User: The target is a PqqD family protein from an Acidobacteriota bacterium.

Target sequence: MTQLADSIRRVSSADGAIVMDLRRGTMFRVNPLGARILDLLDGGQSPAQIAVQLSAEFRIALDRVEADIAEFFSSLEAYGVLEPHRSKK

Starting nanobody, numbered sequentially along the chain: QVQLVESGGGLVQAGGSLRLSCTASGRTSIIKDVAWFRQAPGKERDRVSAIVLRTGLEWYHDSVKGRFTISRDNAKNTVYLQMNSLKPEDTAVYYCAASTSARATRIEDYDYWGQGTQVTVSS

The two are predicted to dock like this:
């Protein structure tokens, strides 16, 4: 199951969210779509469930939202925001 | 296929501000990530900030966090870097770069590059 790393904290705003990575001491900003994806992910929804809900909420075609979610998760993974696999050198 | 043009560089005193602009043209629909890099004399080119265009994820290098802000204007295909509280160590040529990958985090992930704009911060 895709999950945010334990060190992640979020603060919502009208323009999206601020995401803080307490382990790395970094801060990320995301737009409203990104903020909603993070909210639903934190609420335990699967990528498929998130896609259906956001397609309706943002009035975006389902296949487009699915692509957006896949791209977003790929970005989060690259930045270490998702639950990491335990790996030492 | 994609052209990037930077502007906004110049000479400024320490503590001052500059705003860099990067305007994209051509097949801009394939761009998923835009980043600012900088290269100081004798140093390697390092990524300063990046934005993933679709979800607005913004990343900042520790050395500029709290002082620099990346943003975009979708209507103008333009990405900005607002640089505040500038220090002499911010002196560098700043480059705009774009990637067709939303996973871009390293210099080799960026496919398109601007010409660079000089930023000089005097003490």
């Amino acid at each position: 199951m895709t999950q945010l790393a334990d060190s992640i904290r979020r603060v919502s705003s009208a323009d999206g969210a601020i995401v803080m990575d307490l382990r790395r001491g970094t801060m990320f900003r995301v737009n409203p779509l990104g903020a909603r994806i993070l909210d639903l992910l934190d609420g335990g929804q699967s990528p498929a469930q998130i896609a259906v809900q956001l397609s309706a909420e943002f009035r975006i075609a389902l296949d487009r939202v699915e692509a957006d979610i896949a791209e977003f998760f790929s970005s989060l993974e690259a930045y270490g925001v998702l639950e990491p696999h335990r790996s030492k050198k | 296929q994609v052209q990037l043009v930077e502007s906004g560089g110049g000479l400024v005193q320490a503590g001052g501000s500059l705003r860099l602009s990067c305007t994209a043209s051509g097949r801009t629909s394939i761009i998923k990530d835009v980043a600012w890099f900088r290269q100081a004399p004798g140093k390697e080119r390092d990524r300063v900030s990046a934005i993933v265009l679709r979800t607005g994820l913004e990343w900042y290098h520790d050395s500029v966090k709290g002082r620099f802000t990346i943003s975009r204007d979708n209507a103008k295909n333009t990405v900005y870097l607002q640089m505040n509280s500038l220090k002499p160590e911010d002196t560098a040529v700043y480059y705009c770069a774009a990637s067709t990958s939303a996973r871009a985090t390293r210099i080799e992930d960026y496919d398109y590059w601007g010409q660079g704009t000089q930023v000089t911060v005097s003490s």

Model: Every structure and binding outcome here is a prediction from a modelled interface, not a measurement.

User: What does A to L at position 102 of the binder do?

Model: In CDR3, A102 rests against target E71, and its backbone hydrogen-bonds to target S75. The modelled interaction gets much weaker, so the starting design remains the reference. No reliable pose emerges; leucine may be too large here.

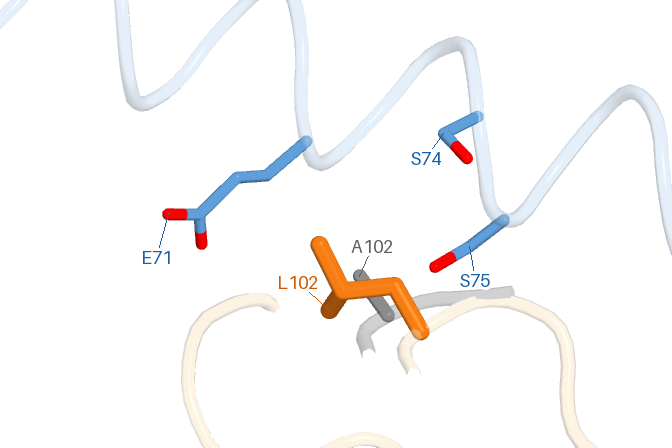
A to L at position 102, with the old side chain gray, the new one orange, and target E71, S74 and S75 blue. These views use one predicted model apiece and draw its polar contacts as dashes; only those that persist from model to model count as bonds in the text.

User: What about T to I at position 55 with A to V at position 102?

Model: T55, in CDR2, touches target F72 and hydrogen-bonds through its backbone to target N31; A102 meets target E71 and S75. The predicted effect is positive, and this mutant becomes the reference. Both positions keep their contacts. Extra nonpolar surface may improve the fit, though neither edit can be credited alone.

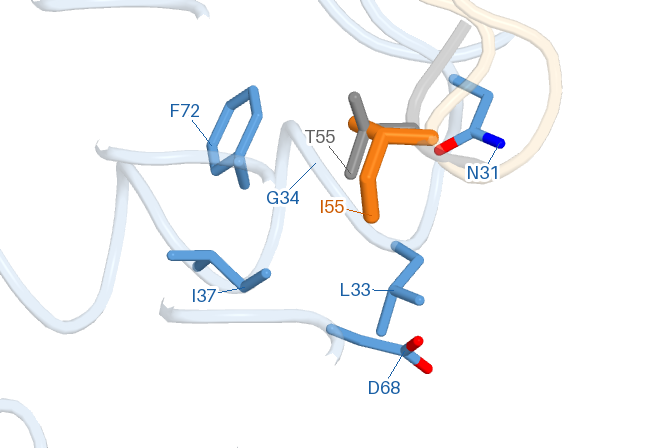
T to I at position 55, near target N31, D68 and F72.

User: And D to T at position 33?

Model: D33, in CDR1, has no consistent target contact. The result is a predicted loss. Threonine makes none either, but binder R47 stops resting against target Y79, suggesting an indirect effect.

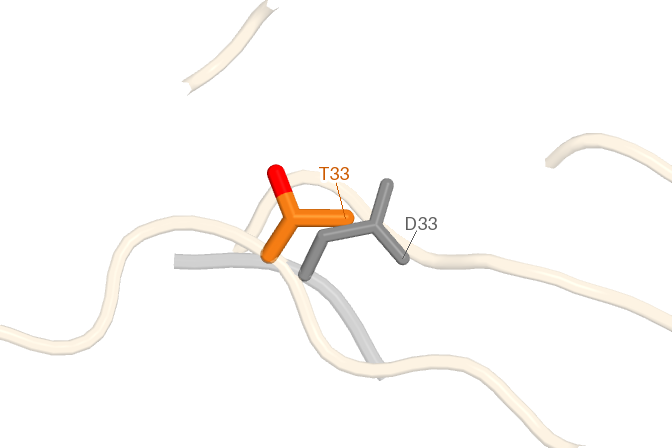
D to T at position 33, with no target residue close enough to show.

User: How does V to I at position 52 fare?

Model: V52, in CDR2, only grazes target S75. The modelled interaction is essentially unchanged, and the reference keeps valine. Isoleucine brushes target S75 and Y79, probably too lightly to matter.

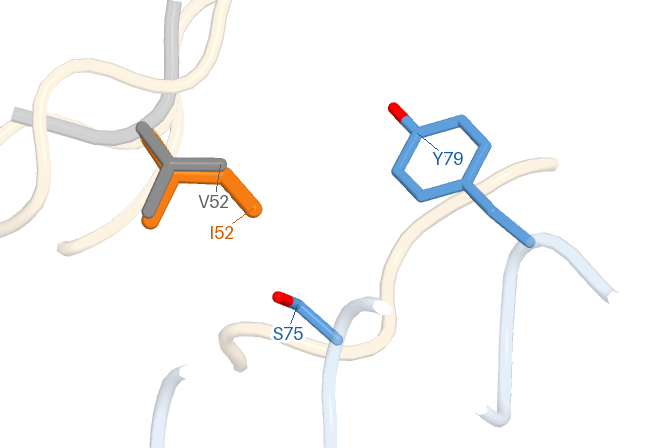
V to I at position 52, beside target S75 and Y79.

User: What happens with L to A at position 57?

Model: L57, in CDR2, nestles against target F28, V30 and Y79. A large predicted loss follows. Alanine makes a backbone hydrogen bond with target R29 but gives up that packing, presumably being too short to cover the hydrophobic patch.

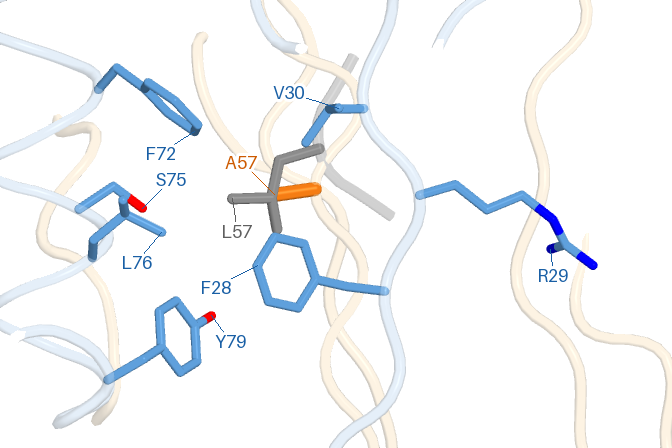
L to A at position 57, among target F28, R29, V30 and Y79.

User: And V to Y at position 102?

Model: V102 touches target E71, with its backbone bonded to target S75. The predicted effect is strongly negative. Like leucine, tyrosine yields no dependable pose, suggesting little room beyond valine's size.

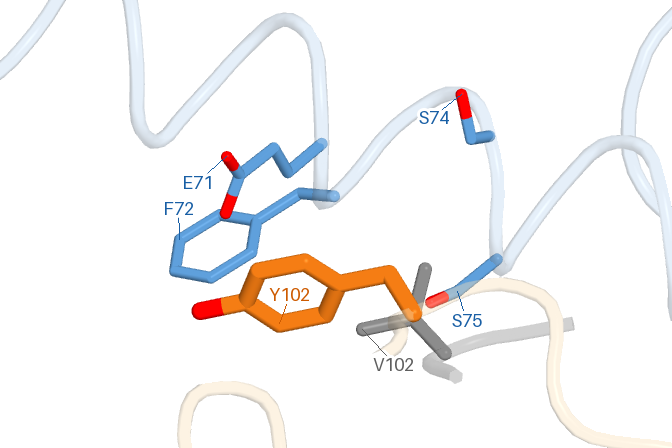
V to Y at position 102, near target E71, F72, S74 and S75.

User: What about R to D at position 103?

Model: R103, in CDR3, hydrogen-bonds to target S74, lies against S74 and A78, and forms a salt bridge with E77. The modelled interaction gets weaker. Aspartate only skims target S74 and A78, and binder R47 loses its packing against target Y79. A short acid likely suits the neighborhood of target E77 poorly.

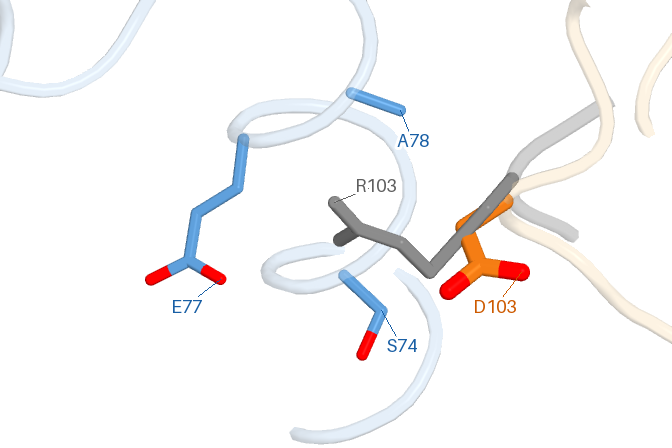
R to D at position 103, facing target S74, E77 and A78.

User: What does G to W at position 56 do?

Model: G56, in CDR2, makes only glancing contact with target R29, V30 and N31. The predicted gain is large, making this mutant the reference. Tryptophan lies against target N31, plausibly supplying surface that glycine lacks. Binder I55 gains contact with target E71 but loses a hydrogen bond to N31, while binder L57 leaves target V30.

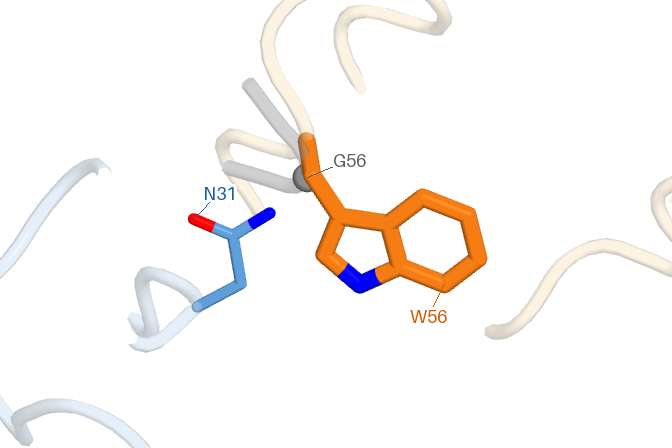
G to W at position 56, beside target N31.

User: And E to D at position 58?

Model: E58, in CDR2, holds target R29 through backbone pairing, packing and a salt bridge. The modelled interaction becomes much weaker. Aspartate keeps these contacts, so they don't explain the result. Its shorter reach may shift the loop: binder I55 loses target E71, while binder L57 regains target V30.

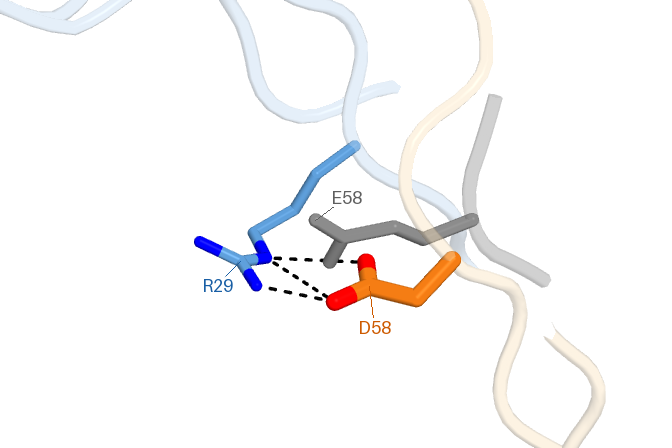
E to D at position 58, beside target R29.

User: How about T to N at position 105?

Model: T105, in CDR3, sits against target A78 and Y79. This mutant shows a large predicted loss. Asparagine trades that packing for a hydrogen bond to the target's A78 backbone, suggesting that threonine's branched shape and methyl group suit this surface better.

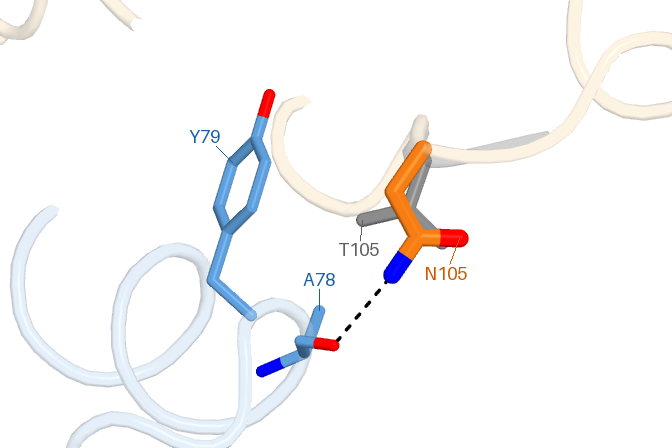
T to N at position 105, near target A78 and Y79.

User: What happens with E to H at position 58?

Model: E58 pairs with target R29 by both backbone and charge. The predicted effect is sharply negative. Histidine still touches R29 but loses both pairings. Binder Y60 also loses its backbone bond to target M27, and binder I55 and L57 shed some packing. Glutamate's length and charge together may keep the strands aligned.

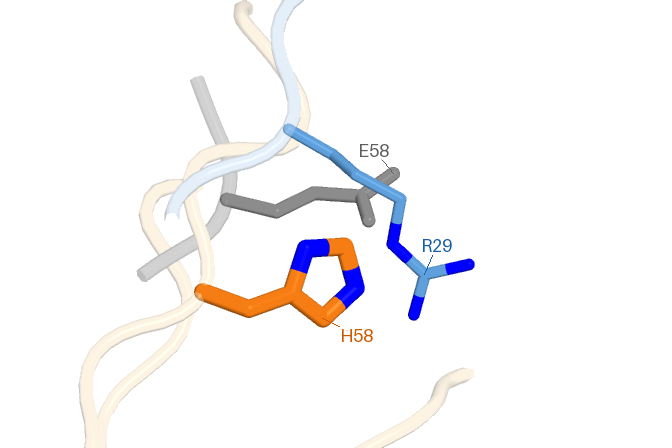
E to H at position 58, beside target R29.

User: And W to D at position 56?

Model: W56 leans on target N31. The modelled interaction gets stronger, so aspartate enters the reference. It also rests against N31, leaving the difference unexplained by contacts. Apparently a large ring is unnecessary beside this polar target residue.

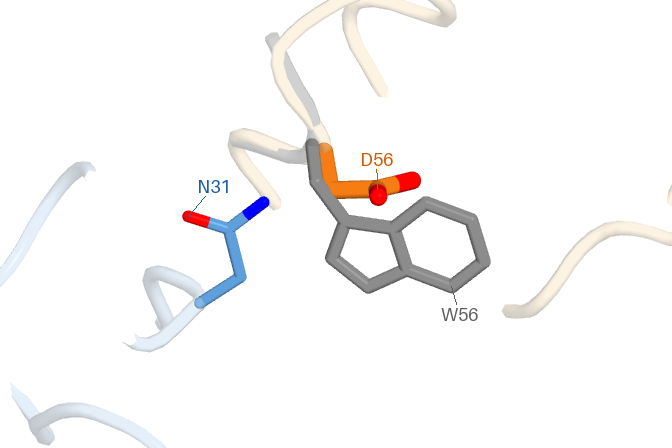
W to D at position 56, beside target N31.

User: What about D to T at position 56 with V to P at position 102?

Model: D56 touches target N31, and V102 meets target E71 and S75. Together the edits bring a large predicted loss. Threonine adds a backbone bond with N31; proline keeps the S75 bond but loses E71. Among other shifts, binder R54 and I55 also lose target E71, although binder K32 gains it. Disruption there may be responsible, but neither edit is isolated.

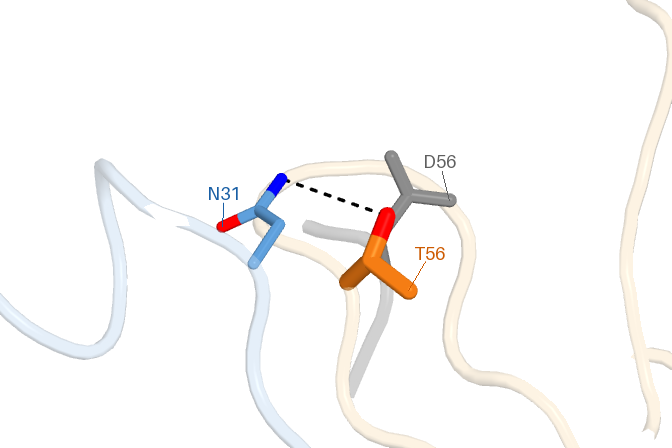
D to T at position 56, beside target N31.

User: And E to D at position 58 with R to Q at position 103?

Model: E58 forms a salt bridge with target R29, while R103 engages target S74, E77 and A78. The modelled interaction is far weaker. Aspartate hydrogen-bonds to the R29 backbone, and glutamine merely rests on S74. Losing both salt bridges probably contributes, though the edit at 58 was already damaging alone.

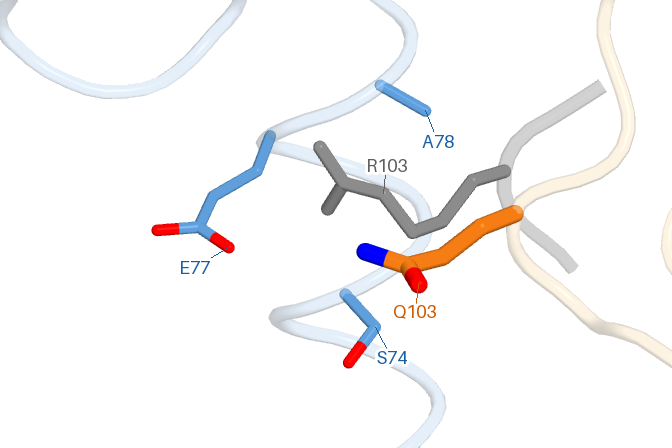
R to Q at position 103, facing target S74, E77 and A78.

User: How do R to Q at position 54 and I to N at position 55 fare together?

Model: R54, in CDR2, forms salt bridges with target D68 and E71 but lies near the like-charged target R64. I55 contacts target D68, E71 and F72. The predicted effect is about neutral, and the reference stays. Glutamine touches E71, while asparagine keeps F72 and hydrogen-bonds to target S75. Binder D56 also gains a hydrogen bond to target N31. New bonds and reduced repulsion may offset the lost salt bridges.

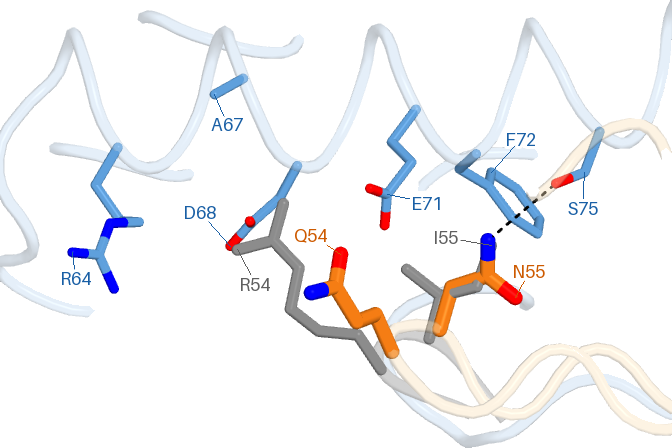
R to Q at position 54 and I to N at position 55, near target R64, D68, E71, F72 and S75.

User: What about R to H at position 103 with A to E at position 104?

Model: R103 spans target S74, E77 and A78; its CDR3 neighbor A104 just brushes target Y79. The predicted loss is large. Without a trustworthy pose the cause is uncertain, but removing a positive charge and adding a negative one near target E77 could be unfavorable.

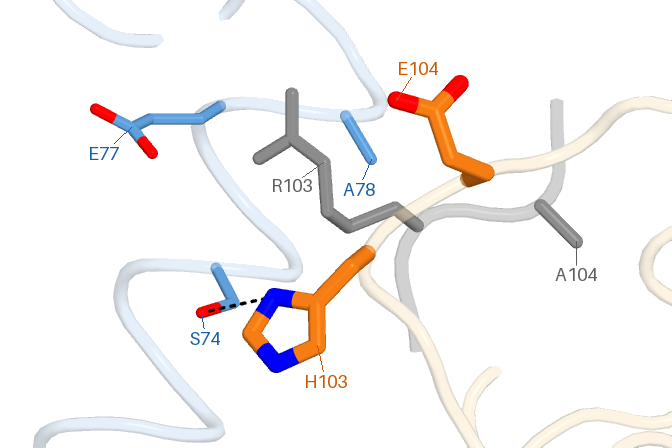
R to H at position 103 and A to E at position 104, near target S74, E77 and A78.

User: And V to S at position 102 with A to V at position 104?

Model: V102 contacts target E71 and S75, and A104 grazes target Y79. The modelled interaction gets much weaker. Serine preserves the contacts at 102, and V104 skims target A78. Binder D33 and A50 gain contact with target Y79, while binder I55, L57 and R103 lose some of their hold on the target helix. The binder may sit differently, through either edit or both.

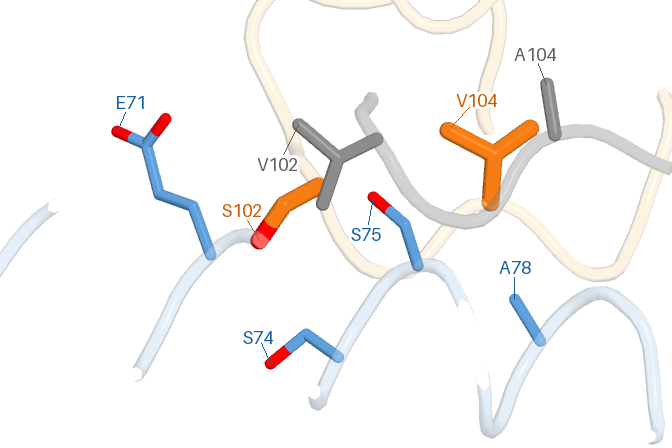
V to S at position 102 and A to V at position 104, near target E71, S74, S75 and A78.

User: Which design is best overall?

Model: The last reference, with a large predicted gain over the start. It carries T to I at position 55, G to D at position 56 and A to V at position 102.

Its sequence: QVQLVESGGGLVQAGGSLRLSCTASGRTSIIKDVAWFRQAPGKERDRVSAIVLRIDLEWYHDSVKGRFTISRDNAKNTVYLQMNSLKPEDTAVYYCAASTSVRATRIEDYDYWGQGTQVTVSS

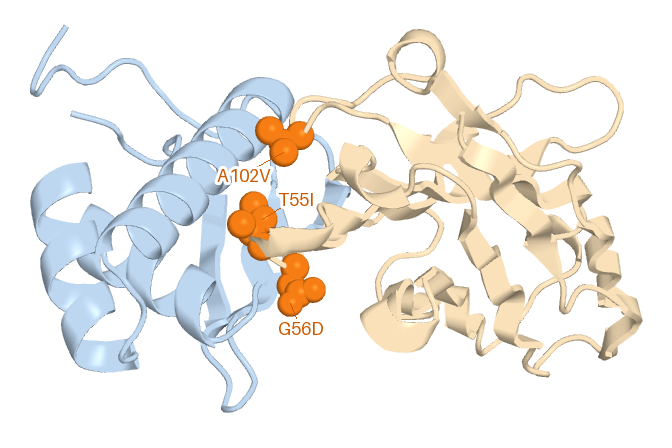
The final complex, with the target pale blue, the binder pale orange and side chains that differ from the start as orange spheres.

User: What does this target want from a binder?

Model: Along the target's strand and adjoining loop, the predictions favor leucine at binder position 57 against target F28, glutamate at 58 against target R29, and a side chain at 56, preferably aspartate, against target N31. Binder W59 and Y60 add aromatic packing there, though neither is varied.

Along the target helix, they favor the pairing of isoleucine at 55 and valine at 102, arginine at 103 to reach target E77, and threonine at 105 against target A78 and Y79. Binder positions 54 and 55 also tolerate a neutral polar pair.

They disfavor bulky residues at 102, alanine at 57, aspartate or histidine at 58, charge reversal at 103, asparagine at 105, and threonine at 33, even though that position makes no steady target contact.